# Nanobody recognition of the PqqD strand and helix surface

The target was the pyrroloquinoline quinone biosynthesis peptide chaperone PqqD from Acidobacteriota.

Target sequence, possibly a single domain: MVRARVAELTDASVPKFAAGCRWGGPTEAPVVLFPEGAIRVEGTGRVILELCDGHFSLAEIVQKLETQFILAPKGKISADVRTFLEQLHAKRIVDY

Starting nanobody, numbered sequentially along its chain, as is the target: EVQLVESGGGLVQAGGSLRLSCVASGIIVETRMLAWYRQPPGNERDWVATISRFFTAYADSVKGRFTVSRDNAKNTLYLQMNSLEPEDTATYYCWDEPSRIWGQGTLVTVSS

A model of the two together, with the target as the first chain:
Amino acid sequence: MVRARVAELTDASVPKFAAGCRWGGPTEAPVVLFPEGAIRVEGTGRVILELCDGHFSLAEIVQKLETQFILAPKGKISADVRTFLEQLHAKRIVDY
Amino acid sequence: EVQLVESGGGLVQAGGSLRLSCVASGIIVETRMLAWYRQPPGNERDWVATISRFFTAYADSVKGRFTVSRDNAKNTLYLQMNSLEPEDTATYYCWDEPSRIWGQGTLVTVSS
């Protein structure tokens, strides 16, 4: 089958680093190391990924970020978190 | 309609540098997940680098030598290539992940 089903991201999903992925690099400029290369995550993306430790559902991650970023437009944090995790899942950096 | 136009390719000696540009229309570069790929002669396209609002990522083969960046005012994606080697010879393509649109490519030839 040409199209493999990608795991869907839902509010109950519990994202975590995929196998072979870990934090690395200099302390002041950390990166995520993965088998094909390295990824530098900045700003909001870094905050999101720090919560992807296998202990929080997507709903919990969004809620935590919404309490931290109270000036964000309604729905924007949820949309950004979903987009970010889907992008990293496509690169095989995050599983959920 | 999404269009991506690469430029800046050419002939360069090993150890040299080159900056590629990808001018976009129909999208706002600042908000997109964009990538550089390259296709060496007779080979498949290989991922080189990705940039989004949230991250930059590099293949191991180019890490530390190449830098992806963007100029949001010019709606342009860049690839700064340093310490070039003959193995970097390829046609370089800009790619917009959401639309799955390729540019037409720009040829980079690195001579030994």

Every structure and binding effect described here was computed; none was measured.

## Gln87 and the binder's first two loops

The first substitution, S52N, fell in CDR2, where the binder's Ser52 hydrogen-bonded to the target's helical Gln87. After S52N, the binder was predicted to hold on to the target far more loosely than the starting design, which therefore remained the working design. The variant's placement was too uncertain for new contacts to be read. Asparagine is also polar but larger than serine, so the extra size may have been poorly tolerated.

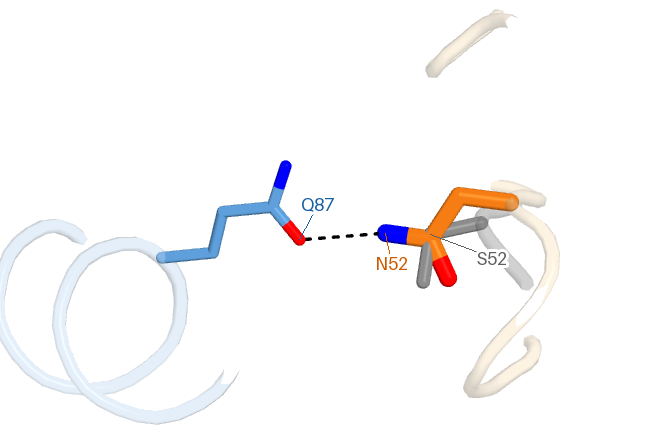
Close-up of S52N beside the target's Gln87, with the old side chain in gray, the new one in orange and the target in blue. Each close-up shows one of several predicted models, with close polar atoms joined by dashes; the text follows the consensus of the predictions, so the two can differ.

The next step was M33D, in CDR1. The binder's Met33 lay against the target's Gln87 and Lys91, both on a helix. With M33D in place, binding was predicted to be far weaker than for the working design, which was kept. No reliable pose emerged. Aspartate could in principle attract Lys91, so the likelier cost was the loss of methionine's long nonpolar side chain.

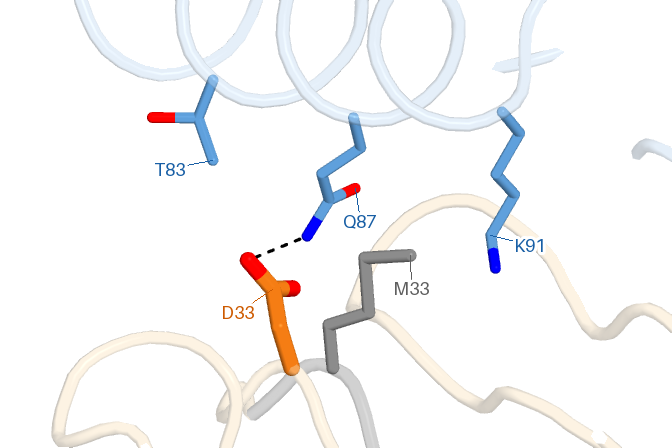
Close-up of M33D with the target's Thr83, Gln87 and Lys91.

## The tip of CDR2 and the target's helices

Three CDR2 substitutions were then made together: R53P + F54W + T56E. In the working design, the binder's Arg53 formed a salt bridge with the target's Asp80, though it also sat near the like-charged Lys76. Phe54 packed against the target's Asp80 and Phe84 and paired through its backbone with Glu42, while Thr56 paired through its backbone with Arg40. Consider the combination, which was predicted to worsen binding by a large margin; the working design stood. The model gave no trustworthy contacts for the variant. Proline cannot supply arginine's positive charge, which may have contributed, but the three effects could not be separated.

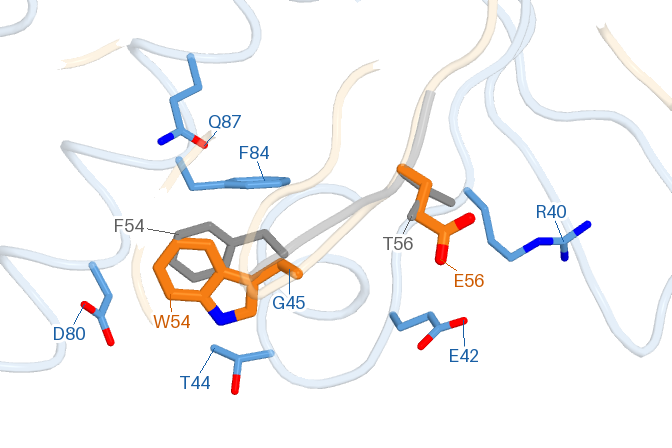
F54W and T56E laid onto the earlier design's pose, near the target's Arg40, Glu42, Thr44, Gly45, Asp80, Phe84 and Gln87.

R53N altered the same charged CDR2 position alone, replacing the arginine that bridged to the target's Asp80 and lay close to Lys76. As for R53N, the binder was predicted to end up binding worse, a plain rather than a large loss, and the working design was unchanged. The new contacts could not be assigned with confidence. Asparagine has no charge, so the probable reason was the loss of the salt bridge, which seemingly outweighed any relief from the repulsion by Lys76.

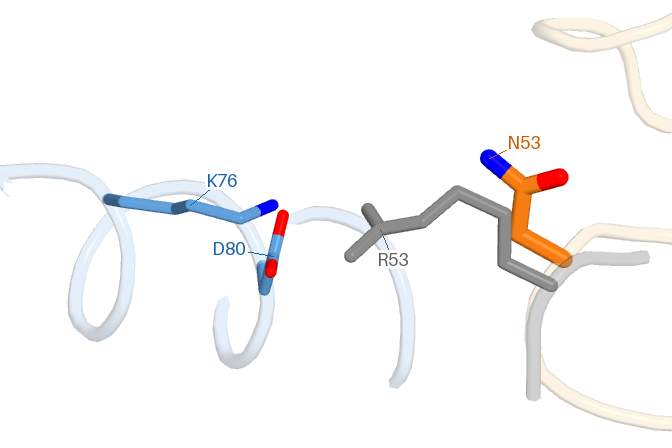
Close-up of R53N with the target's Lys76 and Asp80.

## CDR2 between strand and helix

A57V concerned a small CDR2 residue, Ala57, which touched the target's strand residue Ile39. Mutant: A57V; predicted classification: strongly affinity-reducing. The working design was retained, and the variant's pose was unclear. Valine is nonpolar like alanine but bulkier, so limited space beside the strand is a reasonable inference.

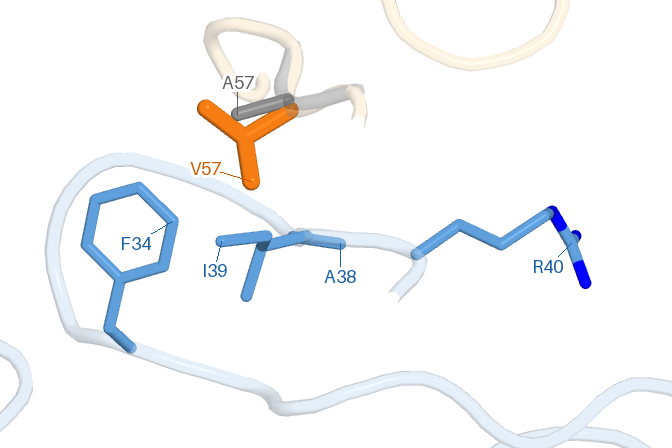
A57V laid onto the earlier design's pose, near the target's Phe34, Ala38, Ile39 and Arg40.

M33V + F54K + A57P spanned both loops. The binder's Met33 contacted the target's Gln87 and Lys91, Phe54 packed on Asp80 and Phe84 besides its backbone pairing with Glu42, and Ala57 touched Ile39. What was modelled in this case appeared to impair binding severely, and the working design was kept. Again the prediction did not settle on a dependable interface. Replacing aromatic Phe54 with charged lysine probably removed favorable nonpolar contact, although the other two changes may have mattered as much.

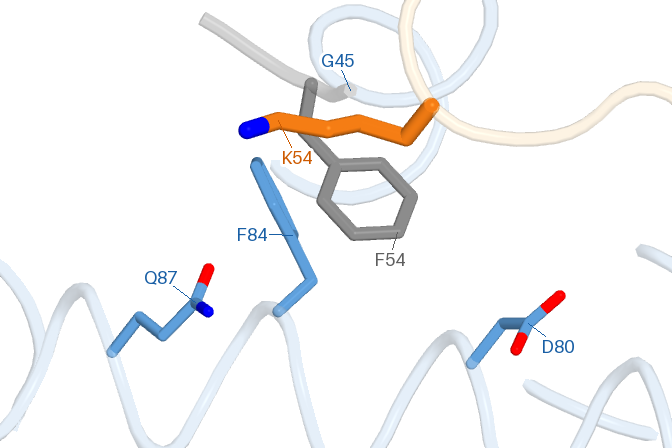
Close-up of F54K with the target's Gly45, Asp80, Phe84 and Gln87.

The following step joined R53K + F55W + A59N, all in CDR2. The binder's Arg53 held its salt bridge to the target's Asp80 near Lys76. Phe55 packed on Ile39, Val41, Phe84, Gln87 and Leu88, and Ala59 made only marginal contact with Glu36 and Gly37. After R53K + F55W + A59N, the binder was predicted to grip the target far more loosely than the working design, which was not replaced. The new contacts were unresolved. Lysine preserves the positive charge and tryptophan the aromatic character, so neither of those properties explains the loss, and the contacts do not show which change was responsible.

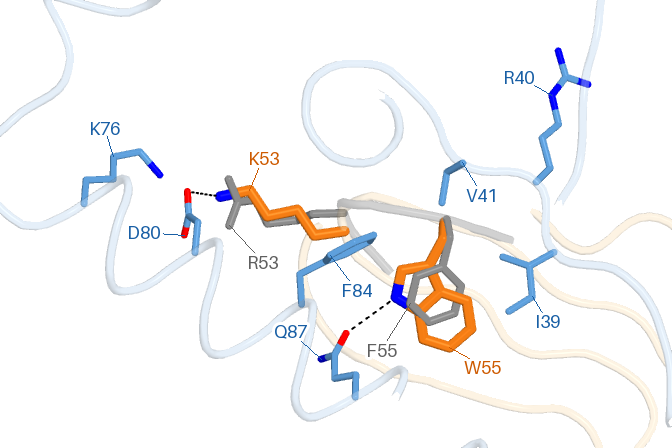
Close-up of F55W and R53K with the target's Ile39, Arg40, Val41, Lys76, Asp80, Phe84 and Gln87.

R53V + F54L + F55L changed three neighboring CDR2 side chains: the arginine bridged to the target's Asp80, the phenylalanine against Asp80 and Phe84, and the phenylalanine spanning Ile39, Val41, Phe84, Gln87 and Leu88. With R53V + F54L + F55L in place, binding was predicted to be far weaker than for the working design, which was carried on. No new contact could be trusted. The set removed one positive charge and two aromatic rings, a plausible joint cause that cannot be apportioned.

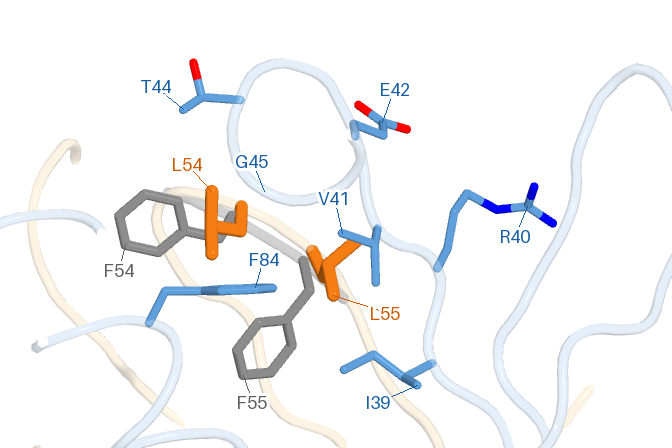
F54L and F55L laid onto the earlier design's pose, near the target's Ile39, Arg40, Val41, Glu42, Thr44, Gly45 and Phe84.

F55I tested one of these CDR2 positions by itself, where the binder's Phe55 packed on the target's Ile39, Val41, Phe84, Gln87 and Leu88. Consider F55I, which was predicted to worsen binding, though not drastically; the working design remained. Here the contacts could be read: Ile55 still packed on Ile39 and Leu88 but no longer on Val41, Phe84 or Gln87. Isoleucine is smaller and not aromatic, which probably accounts for the reduced contact.

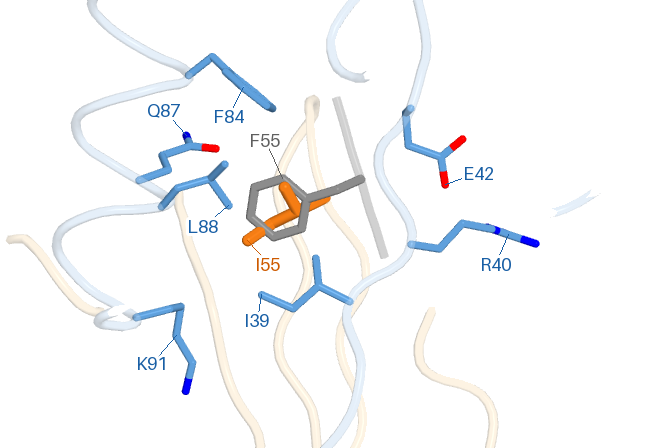
Close-up of F55I with the target's Ile39, Arg40, Glu42, Phe84, Gln87, Leu88 and Lys91.

T50V + S52D + F55W was also confined to CDR2. The binder's Thr50 had slight contact with the target's Lys91, Ser52 hydrogen-bonded to Gln87, and Phe55 packed across Ile39, Val41, Phe84, Gln87 and Leu88. As for T50V + S52D + F55W, the binder was predicted to bind far worse, and the working design was left as it was. Its pose was not dependable, so the contacts offer no explanation and no single substitution can be blamed.

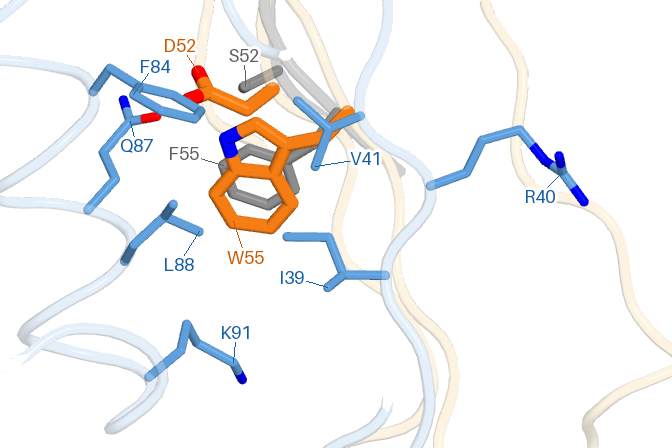
F55W and S52D laid onto the earlier design's pose, near the target's Ile39, Arg40, Val41, Phe84, Gln87, Leu88 and Lys91.

## CDR1 beside Gln87 and Lys91

M33T returned to CDR1, where the binder's Met33 packed on the target's Gln87 and Lys91. Mutant: M33T; predicted classification: strongly affinity-reducing. The working design was kept, and the variant's contacts stayed undefined. Threonine is shorter and more polar than methionine, so lost nonpolar contact was again the likely reason.

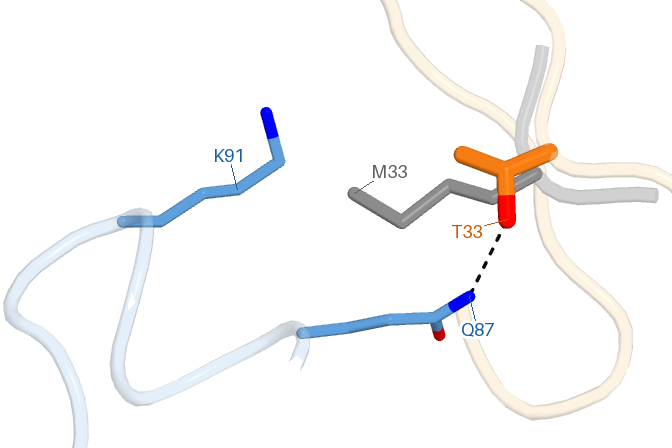
Close-up of M33T with the target's Gln87 and Lys91.

## Backbone pairing at Ala38

Y58R changed a CDR2 residue whose recorded contact was made by the backbone: the binder's Tyr58 paired with the target's strand residue Ala38. What was modelled here was Y58R, and it appeared to enhance binding greatly, so it was carried into the working design. Arg58 kept the same backbone pairing with Ala38. The listed contacts therefore do not explain the gain.

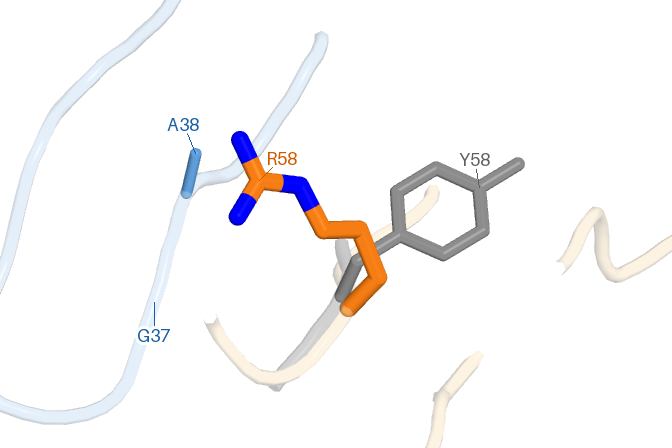
Close-up of Y58R with the target's Gly37 and Ala38.

## CDR2 around Gln87 and Lys91

S52G was made on the design carrying Arg58. The binder's Ser52 still hydrogen-bonded to the target's Gln87. After S52G, the binder was predicted to hold the target more tightly than the working design, a plain gain, and the substitution was carried forward. Gly52 itself only grazed Gln87, but the backbones of the binder's Thr31 and Arg53 now hydrogen-bonded to it. Arg53 also packed on Thr83, while Phe54 gave up its own contact there. Glycine's lack of a side chain may have allowed this closer backbone approach.

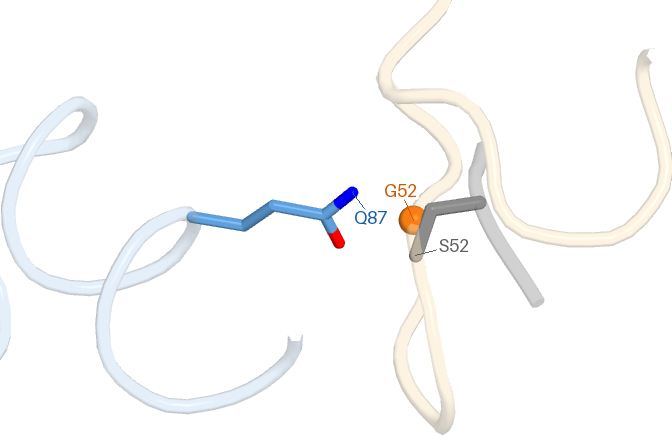
Close-up of S52G with the target's Gln87.

M33Q + R53L + F55W combined CDR1 and CDR2. The binder's Met33 packed on the target's Gln87 and Lys91. Arg53 bridged to Asp80 near Lys76, packed on Thr83 and used its backbone to bond Gln87. Phe55 now packed on Ile39, Phe84, Gln87 and Leu88. With M33Q + R53L + F55W in place, binding was predicted to be far weaker than for the working design, which was retained. The variant's interface could not be placed reliably. Leucine cannot form the salt bridge, and glutamine is more polar than methionine; either may have contributed.

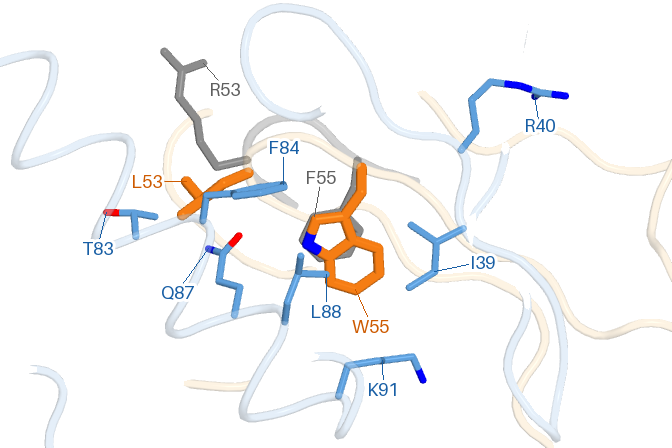
F55W and R53L laid onto the earlier design's pose, near the target's Ile39, Arg40, Thr83, Phe84, Gln87, Leu88 and Lys91.

T50N + R53K + F55W also acted on the design with Gly52 and Arg58. The binder's Thr50 scarcely met the target's Lys91, Arg53 served Asp80, Thr83 and Gln87 near Lys76, and Phe55 packed on Ile39, Phe84, Gln87 and Leu88. Consider this trio, which was predicted to improve binding plainly; all three substitutions were carried forward. Asn50 hydrogen-bonded to Lys91. Lys53 kept the salt bridge, the Thr83 contact and the backbone bond to Gln87, and also packed on Asp80. Trp55 kept its predecessor's contacts, added Lys91 and hydrogen-bonded to Gln87, while Met33 gained contact with Ala90. Added polar and aromatic contact, with the charge at 53 preserved, probably helped, but the shares are unknown.

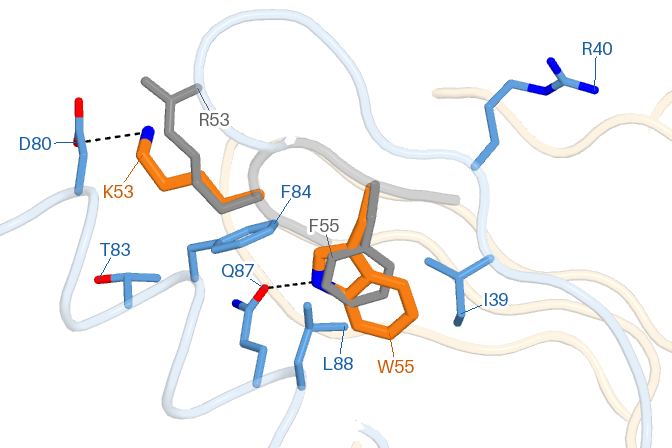
Close-up of F55W and R53K with the target's Ile39, Arg40, Asp80, Thr83, Phe84, Gln87 and Leu88.

## Phe54 against the helices

F54N replaced the CDR2 phenylalanine that packed on the target's Thr44, Gly45, Ile48, Asp80 and Phe84 and paired through its backbone with Glu42. As for F54N, the binder was predicted to end up binding far worse, and the working design stood. No confident contacts replaced the old ones. Asparagine is smaller, polar and not aromatic, so it probably could not fill phenylalanine's nonpolar role.

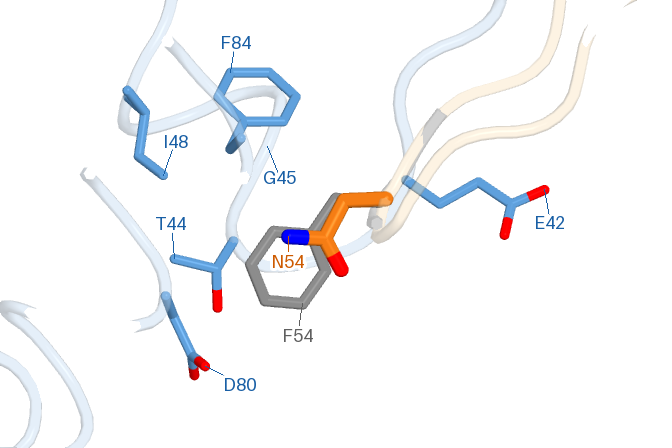
F54N laid onto the earlier design's pose, near the target's Glu42, Thr44, Gly45, Ile48, Asp80 and Phe84.

The best predicted design was thus the one carrying T50N, S52G, R53K, F55W and Y58R, with binding computed to be far stronger than the starting design's.

Final sequence: EVQLVESGGGLVQAGGSLRLSCVASGIIVETRMLAWYRQPPGNERDWVANIGKFWTARADSVKGRFTVSRDNAKNTLYLQMNSLEPEDTATYYCWDEPSRIWGQGTLVTVSS

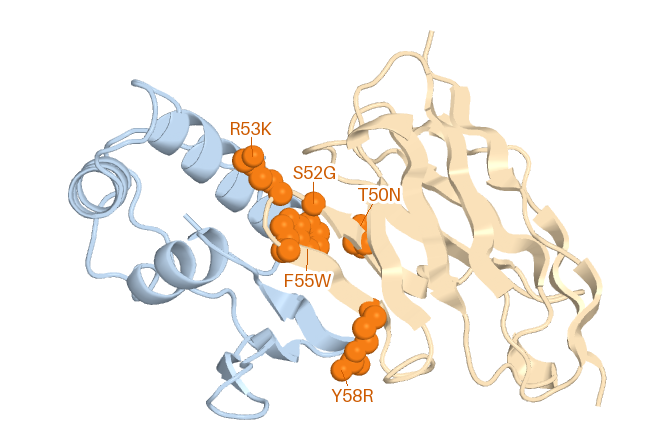
The whole final complex, with the target in pale blue, the binder in pale orange and the side chains that differ from the start as orange spheres.

## What this target wants from a binder

The predictions favor a CDR2 that pairs through its backbone with the target's strand region while its side chains reach the helices. Position 54 should stay phenylalanine: asparagine alone was costly, and the tryptophan, lysine and leucine variants failed in combinations. Position 55 favors a large aromatic. Isoleucine lost contact, whereas tryptophan succeeded only alongside T50N and R53K in the improved background, having accompanied losses in other sets.

Position 53 favors a positive charge facing Asp80. Lysine worked in that same set, but not in an earlier one, so charge alone is not sufficient. At position 33, methionine's nonpolar reach toward Gln87 and Lys91 is favored; aspartate and threonine each weakened predicted binding sharply. Position 57 should remain small, since valine was unfavorable.

Glycine suits position 52, where asparagine was unfavorable and aspartate appeared only in a losing set. Asparagine at 50 offers Lys91 a hydrogen bond, though its separate value is untested. Arginine at 58 brought a large predicted gain whose cause remains unclear. What to avoid, then, is bulk at 52 and 57, loss of charge at 53, and small or polar replacements for the nonpolar side chains at 33 and 54.